Designing a minibinder against a chemotaxis protein from Parvimonas

Target, a Parvimonas chemotaxis protein (possibly a single domain of it): MKKKILALVFTCILLAGCSNSQKEKELQTKVEQLEEKNKELEDTIKKLEESQKKYERLSKINKYVEDFTAKYTKSTMFAVATFNDETNSFNIQLLEQAASDVSRMIGYKNNGKVNKNVLDLWETEITGTAIEASNNLKNINVTVKILQPLDKTKTIVEVKDGNVIKDIMK

Starting binder: PSVEEAKEAIKEFKRELLSELKDAKERGEGPEMADIFLPIFVSFSKAVLADIGDEEEADKIFRYFVRHFILEAQDIL

In silico complex, binder last:
């Protein structure tokens, strides 16, 4: 494209009698170049806007990771949070006594020994924690997961947009 | 009482109620007595913690002991 334009410009300059046609062709070439550049700039702006939205979303998630962890390391439900971008999940890991107590409740379920008081405790402390986190992340399109204390590859509760989608106690 | 004194009082009362729950289970009365003992433990714990000036710390202690009472009672039953 550029090589053919150069050949045309050189030919027109030598003929001298093409001054109006030469100016019109030069202006058309400049208009086409500016239109191409404007499209490139529009594409760049769109990419930057998409990157800004992604950054703002991650910033909100990471802020809540910090706030959740600060709250729950001072809580009887001792827990930490991480965000996994690959699974798009806010992961809650129970630690120390909280991990031990939740493991006991899972054991009761597996042995068929869950009573009403244990179920109410689970709904209040475990499911309630996941729902609280999900509500703080509402409209961000993130799944909240509480990880199994003994196997972090498994989940015991999952909540999205305030709705429980998995609960092993139920 | 100090925070530590309140914790010890609640811990001792928990031990006493769970000991009585073991006896009740041996008599076939375990679930019935657990349903009676839980509100008693809750009321006792609230009364002991009422004098603690730090309400957030008192609530943490209360929730901790109630949770562990429920779990330890279930272990007995």

All structures and effects described here were predicted by computation and judged at the binding interface, not measured.

1. Glu57Thr in the binder, compared with the starting design, produced equivalent predicted binding. Position 57 lay in the binder's third helix, and neither the glutamate nor the threonine made steady contact with the target. Removing a negative charge here apparently gave the interface nothing and cost it nothing. The starting design remained the incumbent, the best design so far.

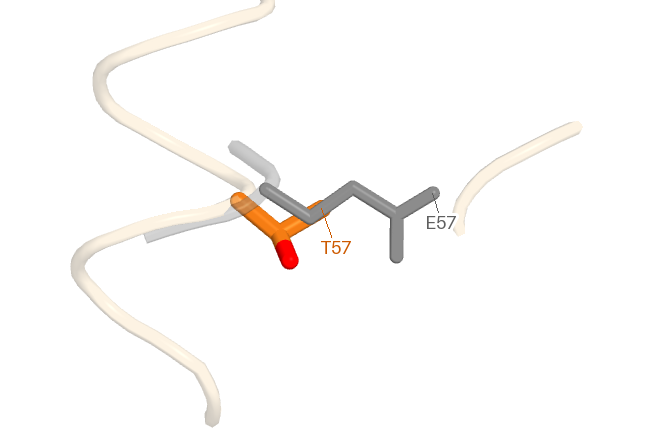
Glu57Thr, with no target residue near enough to draw; in the close-ups the old side chain is gray, the new one orange and target residues blue. Only one of the repeated predictions is pictured each time, with dashes for its possible hydrogen bonds; the text goes by what most predictions agree on, which may be fewer bonds.

2. Arg63His, when placed in the incumbent, left predicted binding about where it was. Arg63, in the third helix, had formed a salt bridge with target Glu125, whereas the shorter, largely uncharged histidine only grazed target Thr76 and Glu125. Binder Arg67, one helical turn along, took up a salt bridge with Glu125 instead, which probably made up for the loss. The mutation was not kept.

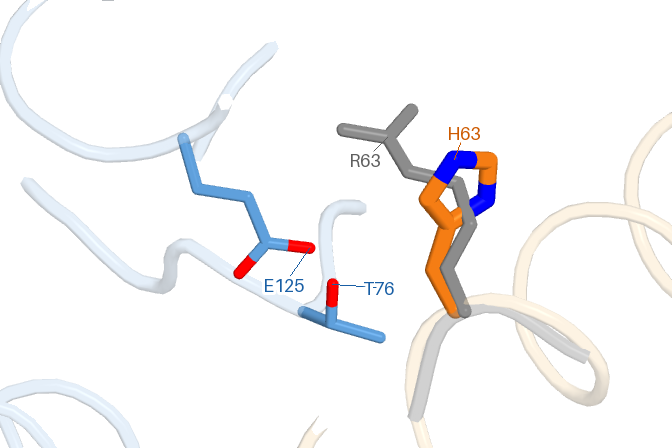
Arg63His beside target Thr76 and Glu125.

3. When His68Asn was put into the binder, predicted affinity for the target held. His68, also in the third helix, had packed against target Gln97 and Asp101 and hydrogen-bonded to Asp101. The smaller asparagine kept no steady contact, and binder Leu71 lost its packing against target Met105. That these losses mattered so little suggested that a visible contact need not contribute much. The incumbent kept His68.

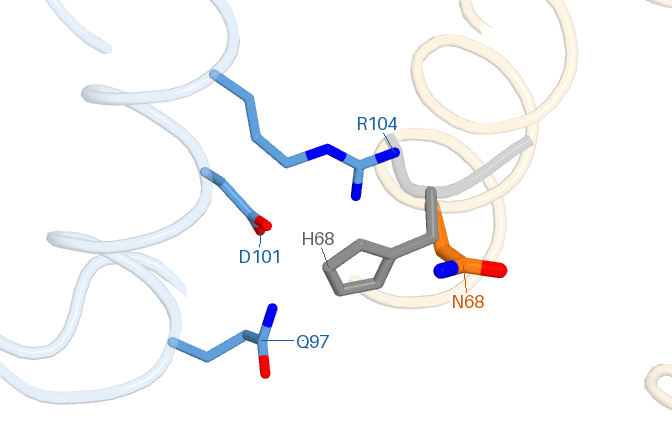
His68Asn with target Gln97, Asp101 and Arg104.

4. Leu71Tyr in the binder was expected to lower affinity sharply. Leu71 had packed from the third helix against target Asp101, Met105 and Leu121, while its backbone hydrogen-bonded to target Tyr108. With tyrosine, the complex could not be modelled reliably, so there were no new contacts to compare. A plausible inference was that this partly hydrophobic site suited a compact aliphatic side chain better than a larger, more polar one. Leu71 stayed.

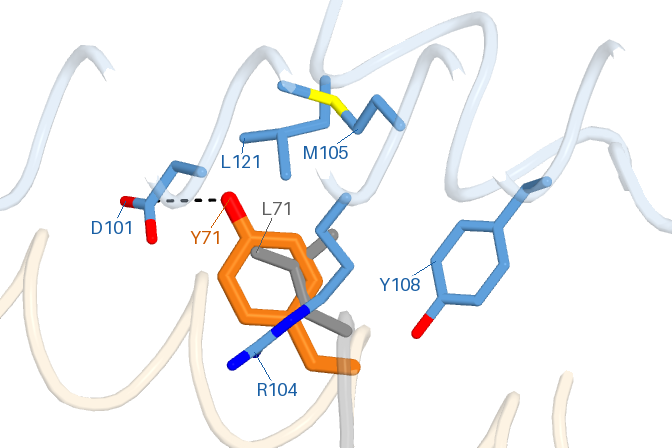
Leu71Tyr among target Asp101, Arg104, Met105, Tyr108 and Leu121.

5. Once the binder took on Arg67Tyr, its predicted engagement with the target was severely impaired. Arg67, in the third helix, had formed a salt bridge with target Asp101, hydrogen-bonded to the backbone of target Thr76, and packed against Thr76 and Leu121. Arginine can do all this because it carries a charged, hydrogen-bonding tip on a long, flexible stem. Tyrosine is rigid and has no positive charge, and this variant yielded no trustworthy bound arrangement. It was discarded.

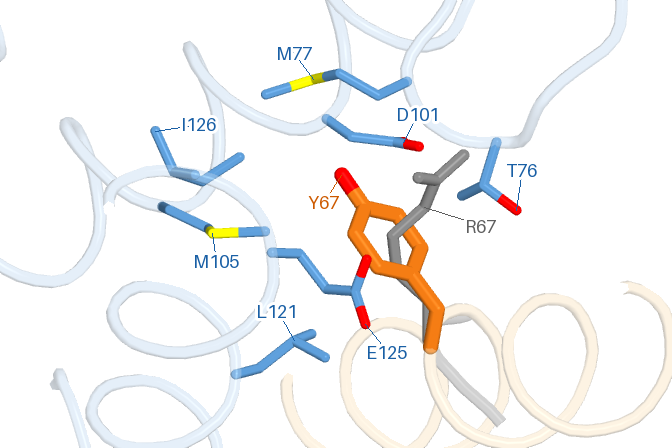
Arg67Tyr with target residues including Thr76, Asp101, Leu121 and Glu125.

6. Glu72Asp in the binder, compared with the incumbent, produced tighter predicted binding. Glu72, in the third helix, had only brushed target Arg104, but the aspartate formed a salt bridge with it. The charge was unchanged, so the side chain, shorter by one methylene, presumably placed its carboxylate better. Binder Arg67 also gained a salt bridge with target Glu125, binder His68 a hydrogen bond to target Gln97, and the backbone of binder Leu71 a hydrogen bond to Arg104. The benefit may therefore have been spread along the helix. This variant became the incumbent.

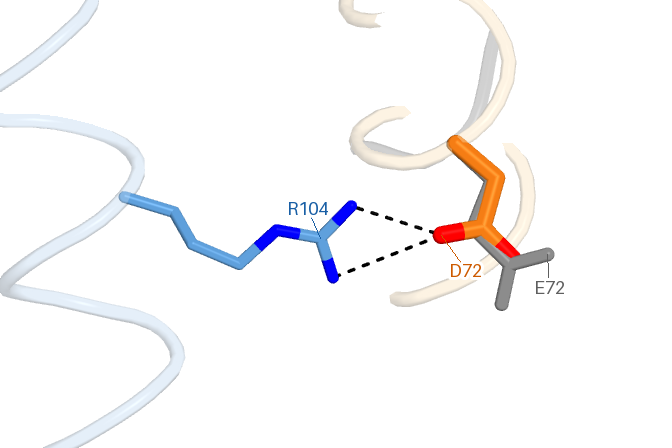
Glu72Asp next to target Arg104.

7. Arg67Gln, when placed in the new incumbent, shifted predicted binding very unfavorably. Arg67 now formed salt bridges with both target Asp101 and Glu125, alongside its hydrogen bond to the Thr76 backbone and its packing. Glutamine retained only the packing against target Leu121. It can donate hydrogen bonds, but it is shorter and neutral, so polarity alone seemed insufficient between these acidic residues. The mutation was dropped.

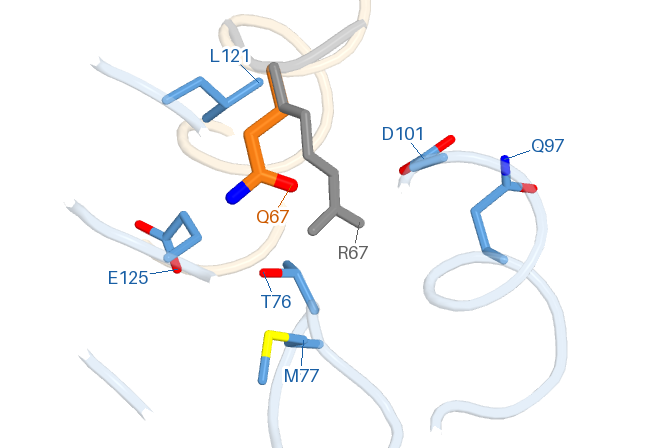
Arg67Gln with target residues including Thr76, Asp101, Leu121 and Glu125.

8. When Arg67Tyr was put into the binder, this time alongside Asp72, predicted affinity fell steeply. Here the contacts could be read: the tyrosine packed against target Thr76, Asp101, Met105, Leu121 and Glu125, but arginine's salt bridges and its hydrogen bond to the Thr76 backbone were gone. Binder His68 also lost its packing and hydrogen bond with target Gln97. Filling the space apparently could not replace pairing with the charges around it, and Arg67 was retained.

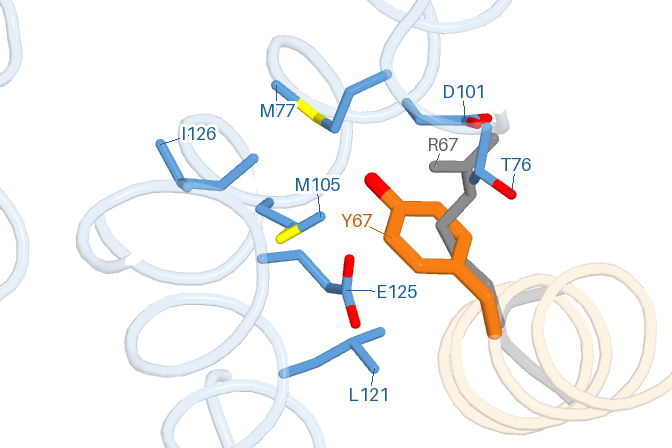
Arg67Tyr in the Asp72 binder, with target residues including Thr76, Asp101, Met105, Leu121 and Glu125.

9. Leu77Ser in the binder was expected to leave affinity essentially intact. Leu77, the last residue of the binder, lay beyond the third helix and made only glancing contact with Lys113 and Asn115 in a target loop. Serine made no steady contact, while binder Gln74 gained a hydrogen bond to the backbone of Asn115. The hydrophobic side chain at this edge seemed dispensable, and the incumbent was unchanged.

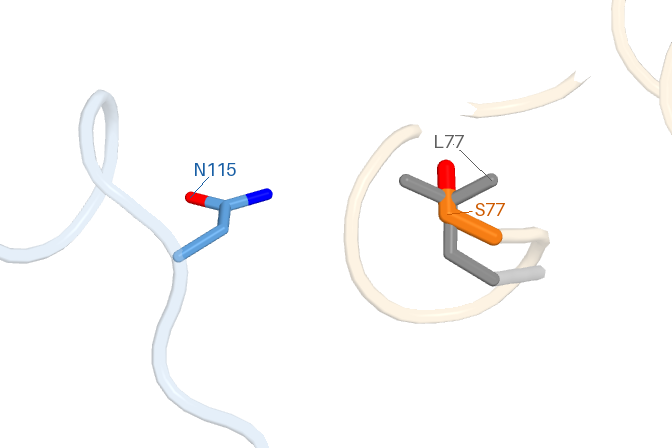
Leu77Ser near target Asn115.

10. With Ile70Phe, the binder's predicted engagement with the target was greatly impaired. Ile70, in the third helix, had packed against target Asn117 and Val118. Phenylalanine packed against Asn117 and Leu121 but lost Val118, and binder Gln74 lost its own packing against target Asn115 and Val118. Both side chains are hydrophobic, so size and shape were the likely problem: the ring may have kept the next turn of the helix from settling against the target. Ile70 stayed.

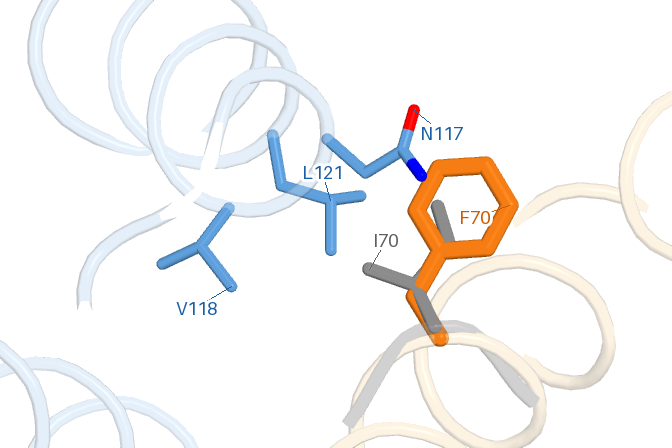
Ile70Phe against target Asn117, Val118 and Leu121.

11. Arg67Leu in the binder, compared with the incumbent, produced looser predicted binding. Leucine still packed against target Asp101 and Leu121, but it gave up the salt bridges and all contact with target Thr76. Binder Leu71 also lost its packing against Leu121. Binder Arg63 formed a salt bridge with target Glu125, which may have softened the loss, as it was milder than with glutamine or tyrosine. Leucine seemed able to stand in for part of arginine's stem but not for its tip, and it was not adopted.

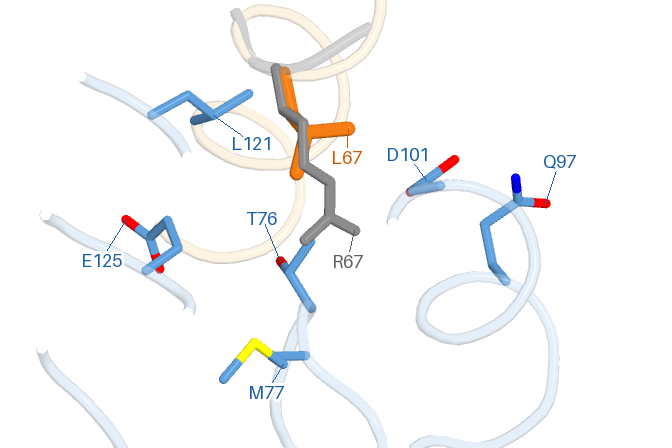
Arg67Leu with target residues including Thr76, Asp101, Leu121 and Glu125.

12. Ile70Val, when placed in the incumbent, left predicted binding roughly unchanged. Valine kept isoleucine's packing against target Asn117 and Val118 and also reached Leu121. Elsewhere, binder His68 lost its hydrogen bond to target Gln97, and binder Gln74 its packing against target Asn115. Set beside the phenylalanine variant, this suggested that the site accepted a slightly smaller branched side chain much more readily than a bulky ring. With no clear gain, Ile70 was retained.

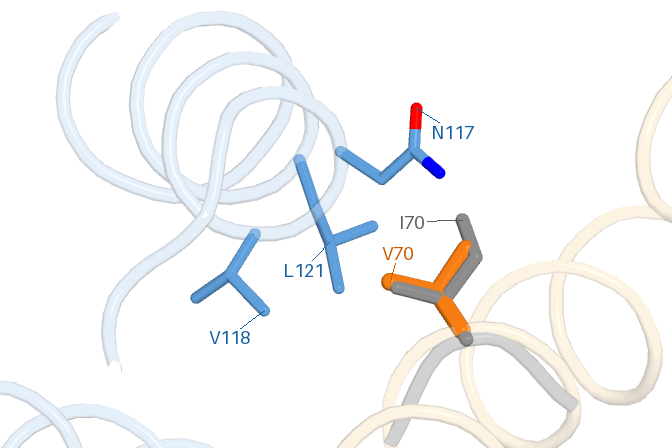
Ile70Val against target Asn117, Val118 and Leu121.

13. When Arg67Phe was put into the binder, predicted affinity fell. The ring packed against target Asp101, Met105, Leu121 and Glu125, but made none of arginine's salt bridges and no hydrogen bond to the Thr76 backbone. Binder His68 lost its contacts with target Gln97, and binder Leu71 its packing against Leu121. The contacts did not clearly explain why phenylalanine cost less than tyrosine. Every replacement tried here, whether polar, aliphatic or aromatic, lacked the positive charge and fared worse, which pointed to that charge as the likely requirement. Arg67 stayed.

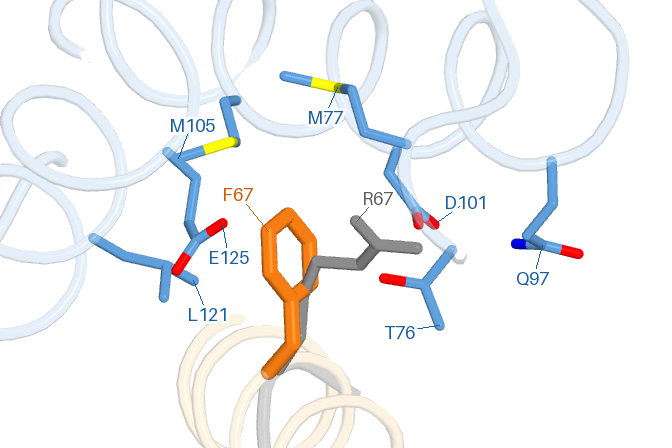
Arg67Phe with target residues including Thr76, Asp101, Met105, Leu121 and Glu125.

14. Leu71Arg in the binder was expected to lower affinity drastically. In the incumbent, Leu71 packed against target Asp101, Arg104, Met105 and Leu121, and its backbone hydrogen-bonded to target Arg104 and Tyr108. The arginine variant could not be placed on the target with confidence. Although the acidic Asp101 was close by, a long, charged side chain would also have faced Arg104 and the hydrophobic Met105 and Leu121. As with tyrosine, extra size and polarity seemed poorly suited to this site, and the mutation was dropped.

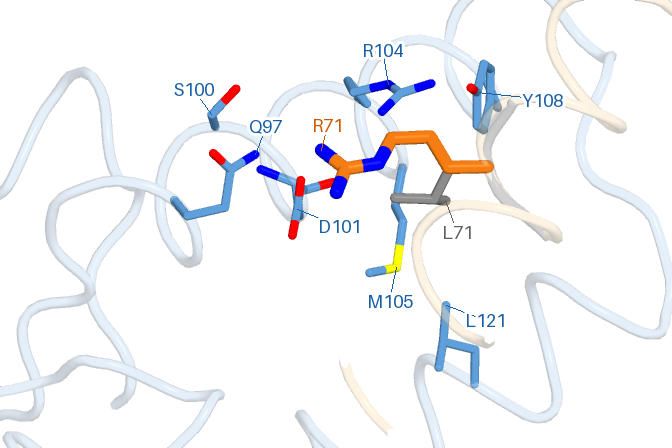
Leu71Arg, with the variant laid onto the earlier design's pose, among target residues including Asp101, Arg104, Met105, Tyr108 and Leu121.

15. When the binder took on Phe65Ser, its predicted engagement with the target was enhanced. Position 65 lay in the third helix, but neither phenylalanine nor serine made steady contact with the target. Instead, binder Tyr64 gained packing against target Gln97, and binder Arg67 gained a further hydrogen bond to target Thr76. Hydrogen bonds were lost from binder Lys60 to the backbone of target Lys74, and from binder His68 to Gln97. Removing the large ring may have let the helix sit a little differently, though the contacts did not establish the cause. This variant became the incumbent, carrying both Ser65 and Asp72.

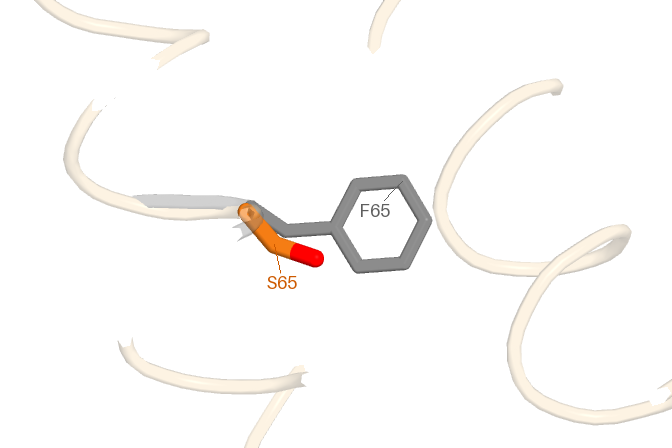
Phe65Ser, with no target residue near enough to draw.

16. Ser2Thr in the binder, compared with the incumbent, produced equivalent predicted binding. Position 2 lay in the loop at the binder's N-terminus, where neither residue touched the target steadily. Swapping one small hydroxyl-bearing side chain for another gave the interface little to respond to, and Ser2 was kept.

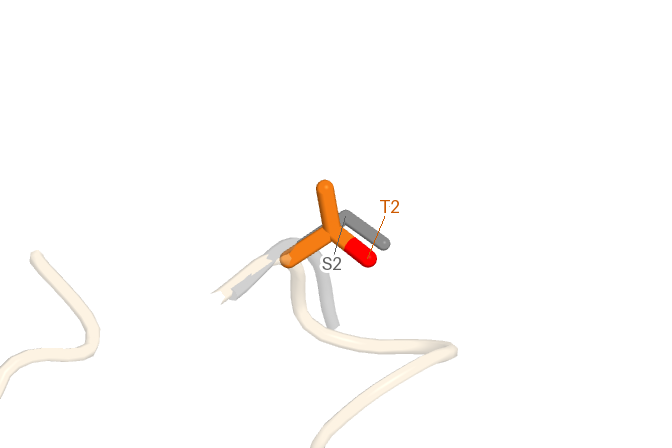
Ser2Thr, with no target residue close enough to appear.

17. Ser19Pro, when placed in the incumbent, left predicted binding much as it was. Position 19 lay in the binder's first helix, and neither serine nor proline made steady contact with the target, although binder Ile70 lost its packing against target Leu121. Proline lacks a backbone NH and tends to disrupt helices, so a neutral result at the interface did not show that it was harmless to the fold. The mutation was not carried forward.

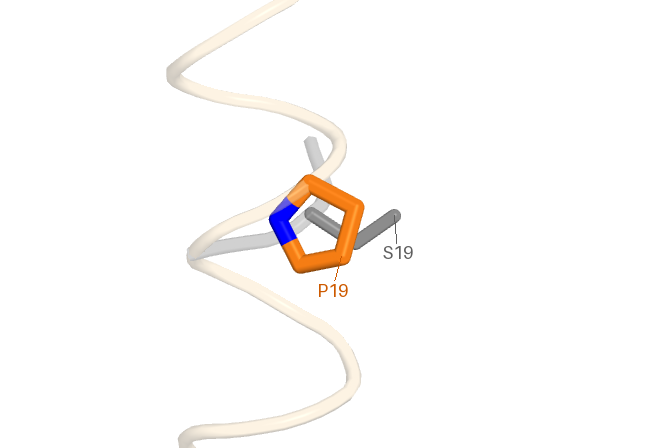
Ser19Pro, with no target residue within drawing range.

The best design overall was the starting binder with Phe65Ser+Glu72Asp. It was predicted to bind far better than the start, and its interface was modelled with confidence.

Final binder: PSVEEAKEAIKEFKRELLSELKDAKERGEGPEMADIFLPIFVSFSKAVLADIGDEEEADKIFRYSVRHFILDAQDIL

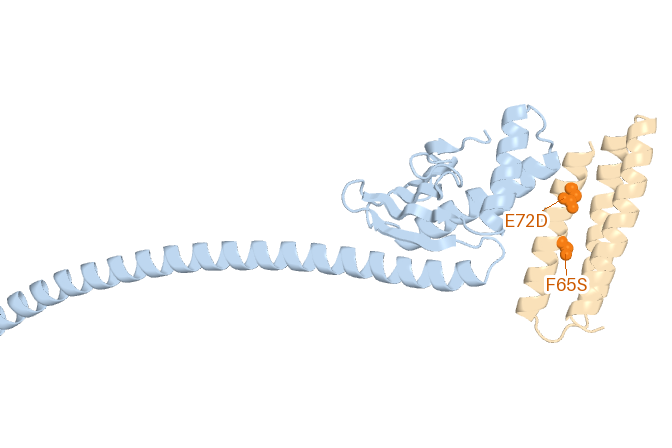
The whole final complex, with the target pale blue, the binder pale orange and the side chains changed by Phe65Ser+Glu72Asp as orange spheres.

The predictions favored a binder whose third helix carried the interface, chiefly through positions 67, 70 and 71. Position 67 called for arginine, which paired with target Asp101 and Glu125 and hydrogen-bonded to target Thr76. Position 71 called for leucine, packed against target Met105, Leu121 and their neighbors. Position 70 called for a branched aliphatic side chain, isoleucine or valine, against target Asn117, Val118 and Leu121.

Around these, the predictions favored aspartate over glutamate at binder position 72, facing target Arg104, and serine over phenylalanine at position 65, apparently for an indirect reason. Binder Asp75 also paired with Arg104 and hydrogen-bonded to target Tyr108, binder Gln74 hydrogen-bonded to the target loop at Lys113 and Asn115, and binder Tyr64 packed against target Thr76 and Gln97, but these positions were never varied, so their importance was untested. Binder positions 2, 19, 57, 63, 68 and 77 each tolerated the substitution tried. What the predictions disfavored was a neutral side chain at 67, a bulky ring at 70, and a larger, more polar side chain at 71.